An arginine on one of the target's helices is the most distinctive residue of this site, which runs from that helical patch across a few strands to a proline-rich loop. The target is a multidrug transporter from Thiomonas, possibly just one domain of it, and the design was a 77-residue minibinder. Structures and outcomes alike were computed, with no measured affinity behind them.

Target: MKKQLAAVFLGTLLALGLGVRARADHDGDHDQDAKSKPQSAGIRPNASPSAPLIGATETLELSKAAQALAGLKTQLLRASSNMPETQAYATVVDLQPLIDWRGRYQDAQAQMAITQSAATAAAQTEQRLRSLYQAGHNASLQAVQAAQATLLADQARAEAAQAHARMLLDSARQQWGAVLTRWAAAPHASPFEALALRQQVLLRVTLPMGSAMDHPPARIQVAGADRGTQASALFISASPQADAYVQGPVYLYRTSAGALASGMRLVADFPKAGAPASGVLIPASSLVWHADQSWVFVQTDATHFARVRVADPVAVQGGWFVHQGLRPGQTIVTTGAQTLLSTQLLPKSGSGAGDDDDD

Starting binder: DDDDEDDEEIIRKAREIVASMSKEQLAKKLLPYEQDKFEKYLKEGLSPAEAWEKVFEDEDPDDLLSLLYEIYFKSQQ

The predicted pose of the binder on its target:
Amino acid sequence: MKKQLAAVFLGTLLALGLGVRARADHDGDHDQDAKSKPQSAGIRPNASPSAPLIGATETLELSKAAQALAGLKTQLLRASSNMPETQAYATVVDLQPLIDWRGRYQDAQAQMAITQSAATAAAQTEQRLRSLYQAGHNASLQAVQAAQATLLADQARAEAAQAHARMLLDSARQQWGAVLTRWAAAPHASPFEALALRQQVLLRVTLPMGSAMDHPPARIQVAGADRGTQASALFISASPQADAYVQGPVYLYRTSAGALASGMRLVADFPKAGAPASGVLIPASSLVWHADQSWVFVQTDATHFARVRVADPVAVQGGWFVHQGLRPGQTIVTTGAQTLLSTQLLPKSGSGAGDDDDD
Amino acid sequence: DDDDEDDEEIIRKAREIVASMSKEQLAKKLLPYEQDKFEKYLKEGLSPAEAWEKVFEDEDPDDLLSLLYEIYFKSQQ
Repeated sequence: MKKQLAAVFLGTLLALGLGVRARADHDGDHDQDAKSKPQSAGIRPNASPSAPLIGATETLELSKAAQALAGLKTQLLRASSNMPETQAYATVVDLQPLIDWRGRYQDAQAQMAITQSAATAAAQTEQRLRSLYQAGHNASLQAVQAAQATLLADQARAEAAQAHARMLLDSARQQWGAVLTRWAAAPHASPFEALALRQQVLLRVTLPMGSAMDHPPARIQVAGADRGTQASALFISASPQADAYVQGPVYLYRTSAGALASGMRLVADFPKAGAPASGVLIPASSLVWHADQSWVFVQTDATHFARVRVADPVAVQGGWFVHQGLRPGQTIVTTGAQTLLSTQLLPKSGSGAGDDDDD
Repeated sequence: DDDDEDDEEIIRKAREIVASMSKEQLAKKLLPYEQDKFEKYLKEGLSPAEAWEKVFEDEDPDDLLSLLYEIYFKSQQ
């Protein structure tokens, strides 16, 4: 999961370190239908429905008069950003253990500096005495051996101090994740300062099982039970600790402290897993169902319409959000789509409502 | 959703900001022991932005994602 997040968004800048991947969008919806065009008693040539190798959509021709009789309406698609949402529970986390850990880590860093300085000084002393001994015994062998013992002891102490600091980092990463640990361990200002000063609070957000995301949202909306002002919460990381009772993903977020206190519960609005951030929004009436597939009619010119398969439409308020199969700038049928489908499926003479065959 | 940008756009903009940052600015975002890796990659000929992101190659990918989000959020202040 985490490597996939890096691969999806990197482009080509970092091929090895981040698992760079280009994800090809679907740009070729497979259309299984055959062209048909009926109107009144008139007949017009349709592509045979038995031509399953037609990769492109088979077009349907409908005169302007037939369109008017069928009551067709169309809409130009515009780019839309829409994320279906689910509610998740969030809890304000007690930050005190991480603040206490930061103090221990700062002490460990100071000890690393002290022991490294001692090892460096011991190395310089050993080097000097060894050179004096080698240059005509201007230092005793006993003095050289004592300096070597001191150097080895000081090197061991420096190594132990470094190992201890590493162990503190590993412990915090297991408890809080790498990001909070990095923020708390940082020698310079970091986002941790707002948390430590209670300008912001840490939220643990638990989602239902199966909601894991490649790209957790940068922002979510949270609100208390009082239905007061919603606040924006900013992403920190996935949590290394699962919820004991709900086997779903857990994420860490931060938000303004306000009146929030440790242990308070909030409701977070969280996008459903796998939903794309961009696409087009279509009315419910534009989507037609046939052969267990969903389809939309795209107007290709003033009198021609193509049936296009729409993969994985996402239900939203007022219609469907579509990220594949449709693009901004296309014109779709919003009223009369079922009539077009019926017309296209007629065997041959096809006399769908709205076909204006002036014969 | 009132967000004018999706998360993919946020990450792209964050990378543009990283690309404009100096070596010194990027080093400030690293822990002391990470700075040795950063300097190593710079000596290998990587640009500052490339070297900075490569520091996280063996780390949790969420570290990089979170840092990119933070860079973007700070730029909006």

That arginine, R182, was initially met by the binder's L31, E34, F56 and L67, while the binder's fifth helix reached across to the target's F235 and P216. Each round made swaps in the parent, the best design up to that point.

The predicted binding call for L31E was a loss. The binder's loop leucine had rested against target R182 and A185, and with glutamate no reliable pose emerged. An acid beside an arginine looks attractive, but this spot probably needed nonpolar contact.

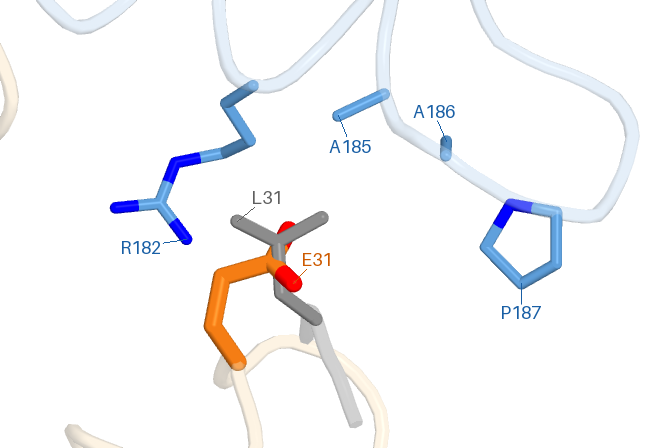
L31E beside target R182, A185, A186 and P187, with the old side chain gray, the new one orange and target residues blue. Here and below, any dashes link polar atoms that lie close in one sampled model; the text counts only contacts that most of the models share.

The binder with E8H+E50R+S66N+Y69W was predicted to underperform the parent badly. Binder S66 and Y69 had hydrogen-bonded to the target backbone at I236 and P216, whereas E8 and E50 had no stable contact. The variant could not be placed reliably. Larger side chains may have spoiled those closely fitted bonds, though no swap was tested separately.

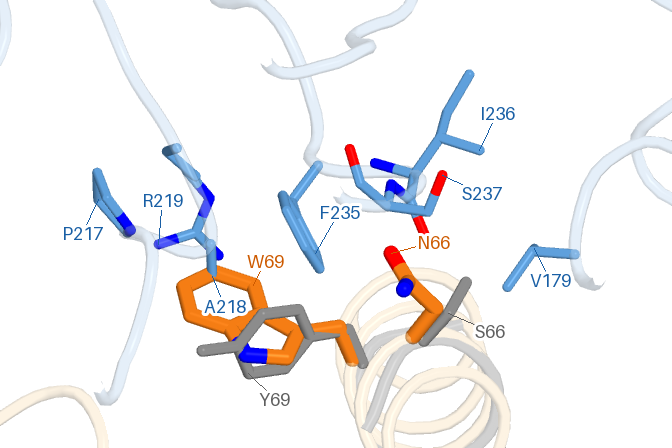
S66N and Y69W overlaid on the parent's pose, near target V179, P217, F235 and I236.

The computed outcome of L31M+E59K+D63F+E70L was a large loss of binding, again without a convincing pose. Binder E59 and E70 had formed salt bridges with target R173 and R254. Removing three acids and adding a lysine plausibly suited this arginine-rich surface poorly, although L31 changed too.

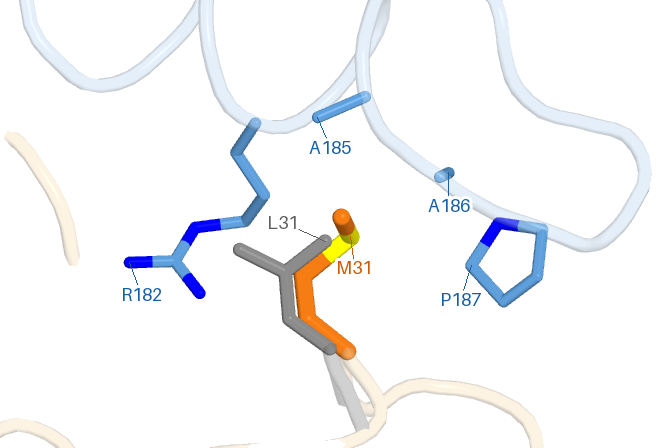
L31M overlaid on the parent's pose, beside target R182, A185, A186 and P187.

For D6K+E8Y+D60P+E70T, predicted binding was sharply down, and the pose became uncertain. Of these binder residues, only E70 had steadily touched the target, at P191 and R254. Its lost charge was the obvious suspect, but the proline or the other charge changes could have contributed.

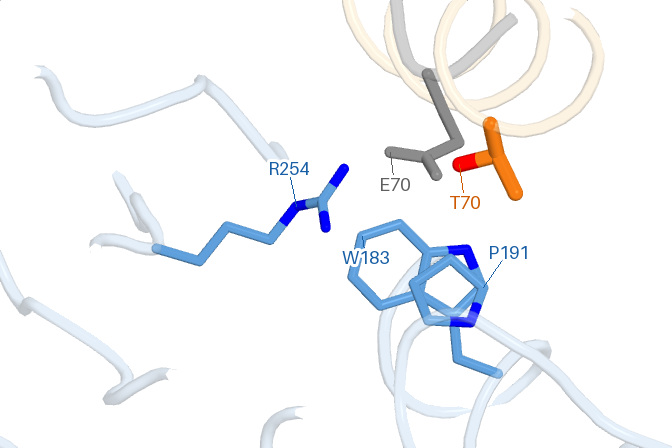
E70T near target W183, P191 and R254.

Against the parent, E50L+E53K+L67F+Y72H was predicted to leave binding about the same. The pose moved, and none of the new side chains held onto the target. Binder L67 had leaned on target R182 and Y72 had grazed R219, so those contacts seemed dispensable.

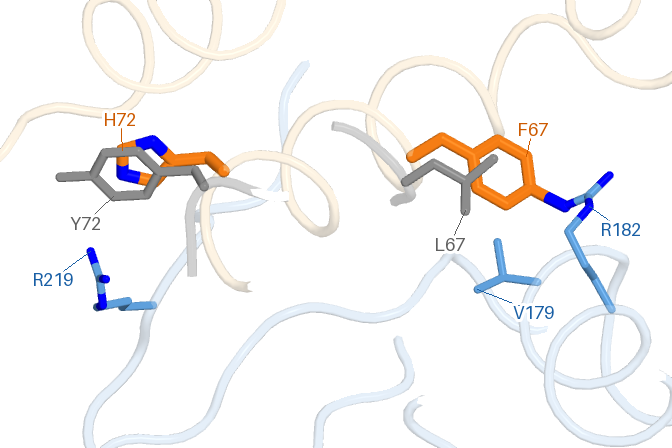
L67F and Y72H with target V179, R182 and R219.

The modelled call for E8A+E34F+L65V was a heavy loss, with no dependable pose. Binder E34 had paired with target R182, and L65 had lain against F235. Phenylalanine cannot form a salt bridge, and valine is shorter and less comfortable in a helix, so either could have hurt.

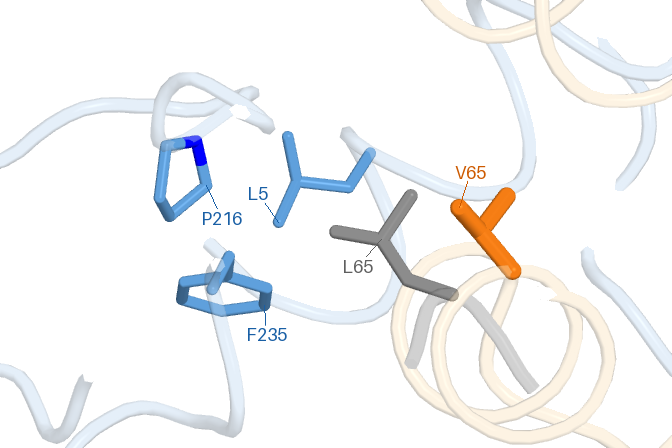
L65V overlaid on the parent's pose, with target L5, P216 and F235.

The binder with E8A alone was predicted to roughly match the parent. Neither side chain engaged the target, though a shift in pose brought binder E70 against target W183. This pointed to E34F, L65V or both as the cause of the previous loss.

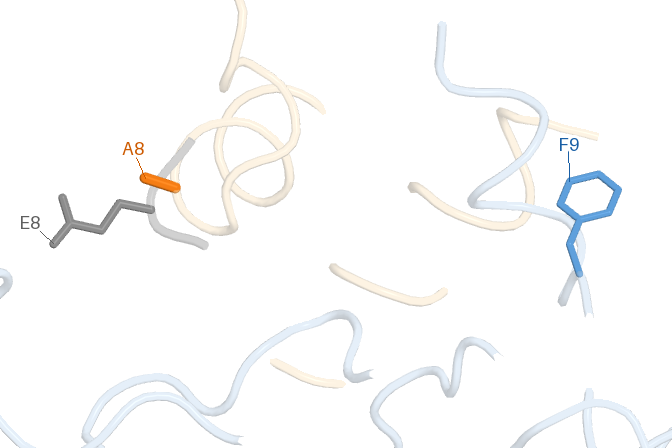
E8A with target F9.

The predicted outcome of D7L was a loss of binding. The binder's aspartate had sat against target P217 and A218 and hydrogen-bonded to the A218 backbone. Leucine cannot make that bond, which may be why the pose was no longer well defined.

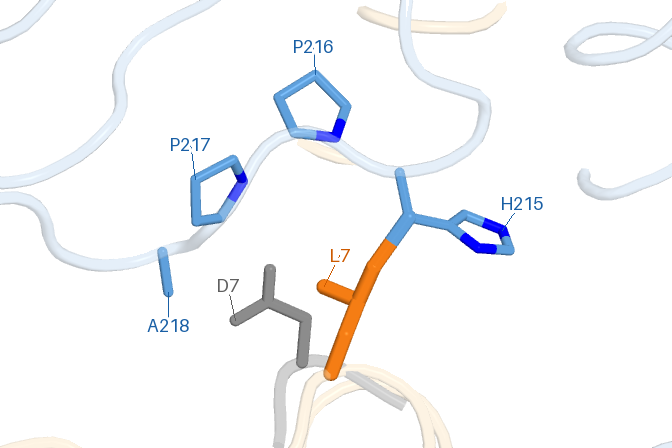
D7L beside target H215, P216, P217 and A218.

With D7E+E59T+Y69F+Y72H, computed binding was far down and no trustworthy pose remained. Even the conservative swaps altered the binder's polar contacts: glutamate lengthened the side chain that bonded to target A218, and phenylalanine lacked the hydroxyl that reached P216. E59T also removed the partner of target R173, so the blame could not be apportioned.

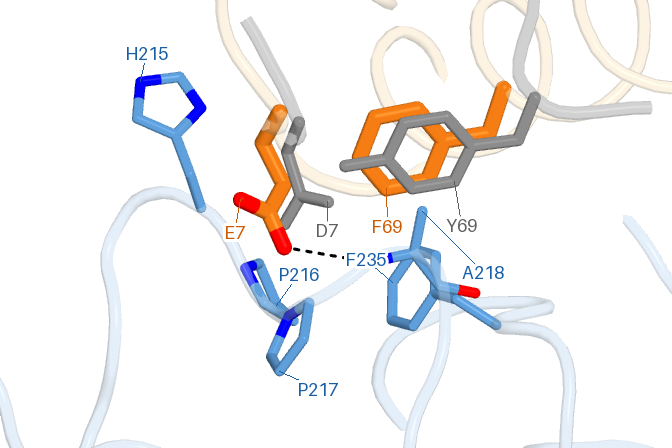
D7E and Y69F beside target H215 to A218 and F235.

K74E was predicted to make a better binder than the parent, and was carried forward. The lysine had made no lasting contact, and the glutamate only brushed target P191, while the pose shifted to put binder E70 against target W183. E8A had produced that contact without a gain, so the contacts explained little. A more favorable charge near the target's arginines is one possibility.

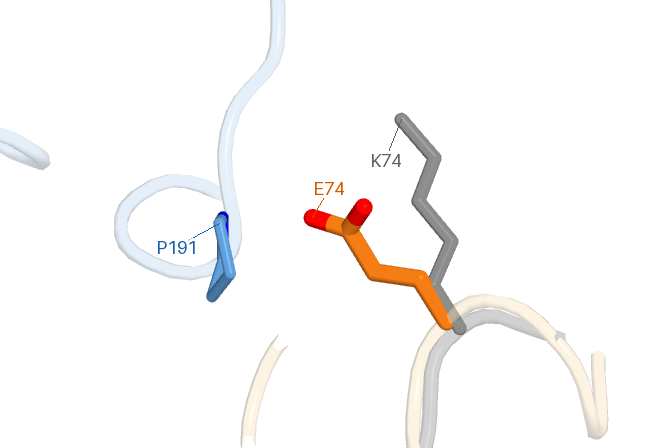
K74E near target P191, with the old binder overlaid on the new pose.

The predicted call for E16R+D62L+L67N was a large gain, making this the new parent. Binder D62, by then only skimming target D214 and A238, became a leucine resting on P216. N67 hydrogen-bonded to target R182, where leucine had merely packed, and R16 stayed clear of the interface. The pose shifted, costing the packing of binder D7 on target A218 and of Y33 on L169. Replacing an acid near D214 and giving R182 a polar partner both made chemical sense, but neither was isolated.

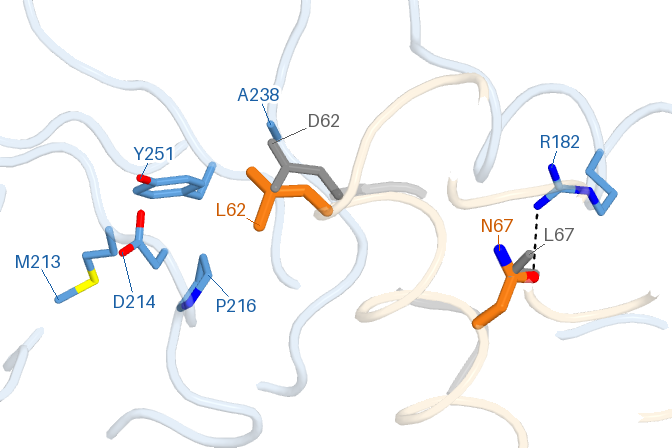
D62L and L67N among target R182, D214, P216 and A238.

The binder with D2L+I10V+E34K+E70K was expected to fall far short of the parent, and had no reliable pose. Binder D2, E34 and E70 had been salt-bridged to target R219, R182 and R254, respectively. All lost their negative charge, and the new lysines probably added repulsion.

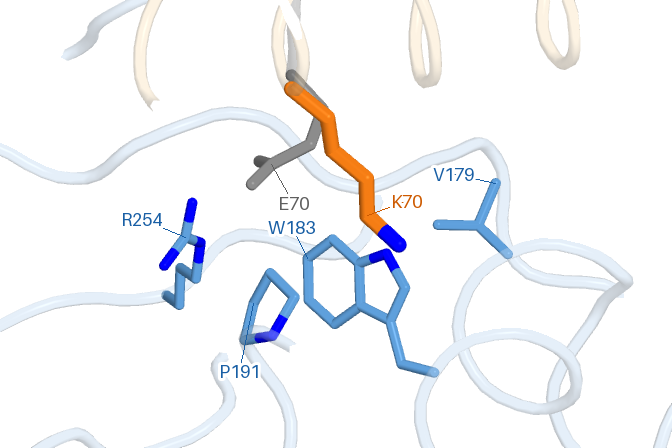
E70K overlaid on the parent's pose, near target V179, W183, P191 and R254.

The modelled outcome of I11E was no real change in binding. The binder's isoleucine had hardly reached target H215, whereas glutamate lay against it and formed a hydrogen bond. Binder Y33 meanwhile stopped packing on target R173, perhaps offsetting any benefit. The parent stayed.

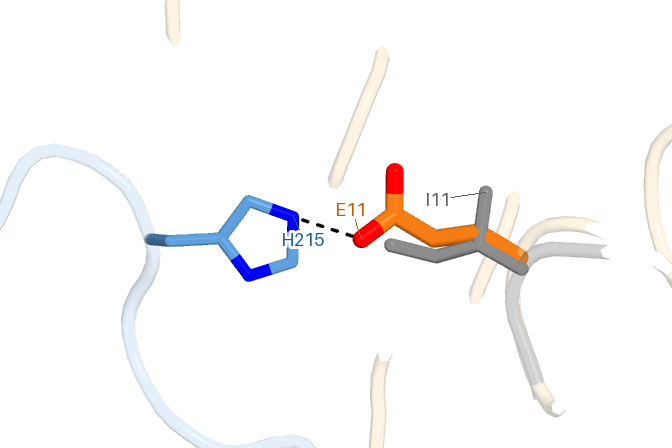
I11E beside target H215.

For I11E+K29W+Y33F+D63H, predicted binding was up, and all four swaps were kept. Binder E11 again bonded to target H215, and W29 lay against R182, which lysine had only grazed. F33 still packed on target R173 but gave up the tyrosine's hydrogen bond, while H63 traded a salt bridge with R182 for contact with A178. Binder E70 replaced E34 as a charged partner of R182, and P32 settled on target L169. Since I11E alone had been neutral, the gain presumably needed at least one of the others. Tryptophan's broad face is a good match for an arginine.

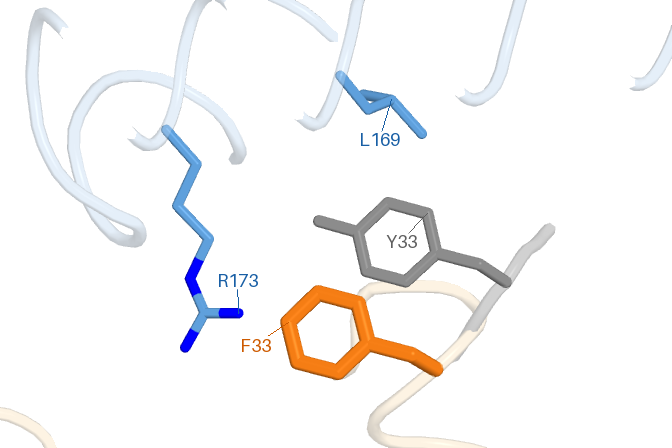
Y33F beside target L169 and R173.

Against that parent, D3E+E11K+N67D was predicted to give a much poorer binder. The new contacts looked respectable: binder E3 made a backbone hydrogen bond to target R219, K11 still bonded to H215, and D67 salt-bridged to R182. But the pose moved, and binder W29, F33 and S66 lost their packing on target R182, R173 and S237. The added salt bridges, including one from binder E70 to target R254, apparently could not compensate.

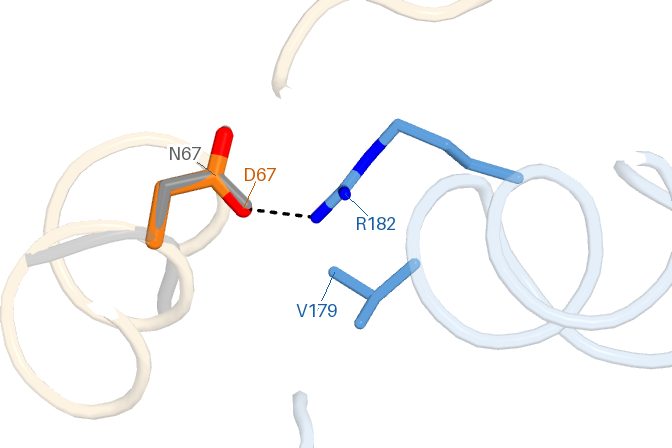
N67D near target V179 and R182, with the old binder overlaid on the new pose.

The computed call for E70Y was a large loss. The binder's glutamate had salt-bridged to target R182 and hydrogen-bonded to W183. Tyrosine lay against W183 and P191 but made neither bond, and as the pose shifted, binder P32 and S66 stopped packing on target L169 and S237. This single swap suggested that the carboxylate mattered, consistent with the losses whenever leucine, threonine or lysine stood here.

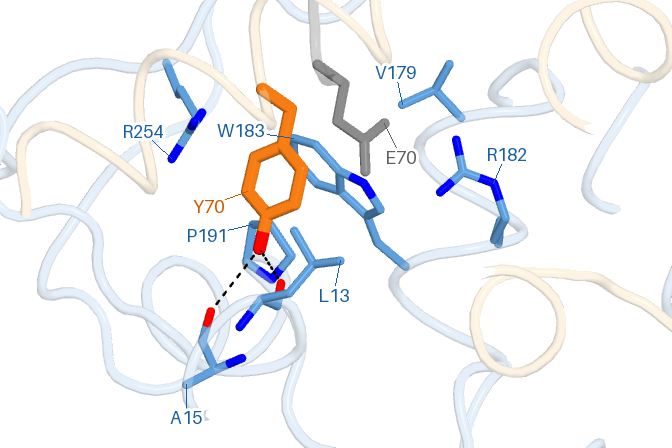
E70Y among target V179, R182, W183, P191 and R254.

The best design overall was therefore the parent from round 14, carrying I11E+E16R+K29W+Y33F+D62L+D63H+L67N+K74E. It had a confidently modelled interface and was predicted to bind far better than the start.

Final binder: DDDDEDDEEIERKARRIVASMSKEQLAKWLLPFEQDKFEKYLKEGLSPAEAWEKVFEDEDPLHLLSNLYEIYFESQQ

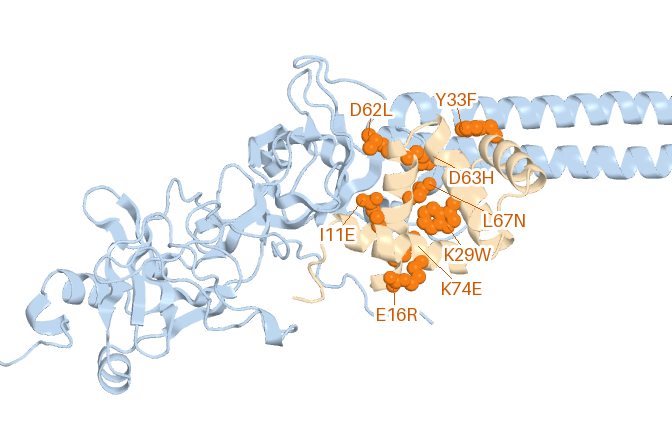
The whole final complex, with the target pale blue, the binder pale orange and side chains that differ from the start as orange spheres.

The predictions favor a binder that surrounds target R182 with both nonpolar and polar partners: leucine at binder position 31, glutamate at 70 to bridge R182 and W183, and, on evidence from combined swaps, tryptophan at 29 and neutral asparagine at 67. Along the target's loop and strands, they favor side chains that can bond to its backbone, namely aspartate at 7 and, less certainly, serine at 66 and tyrosine at 69. Nonpolar side chains at 33, 62, 65 and 73 complete the modelled interface, and glutamate is preferred to lysine at 74. They argue against an acid at 31, leucine at 7, replacing E70, lysines facing the target's arginines, and adding a salt bridge at the expense of existing packing.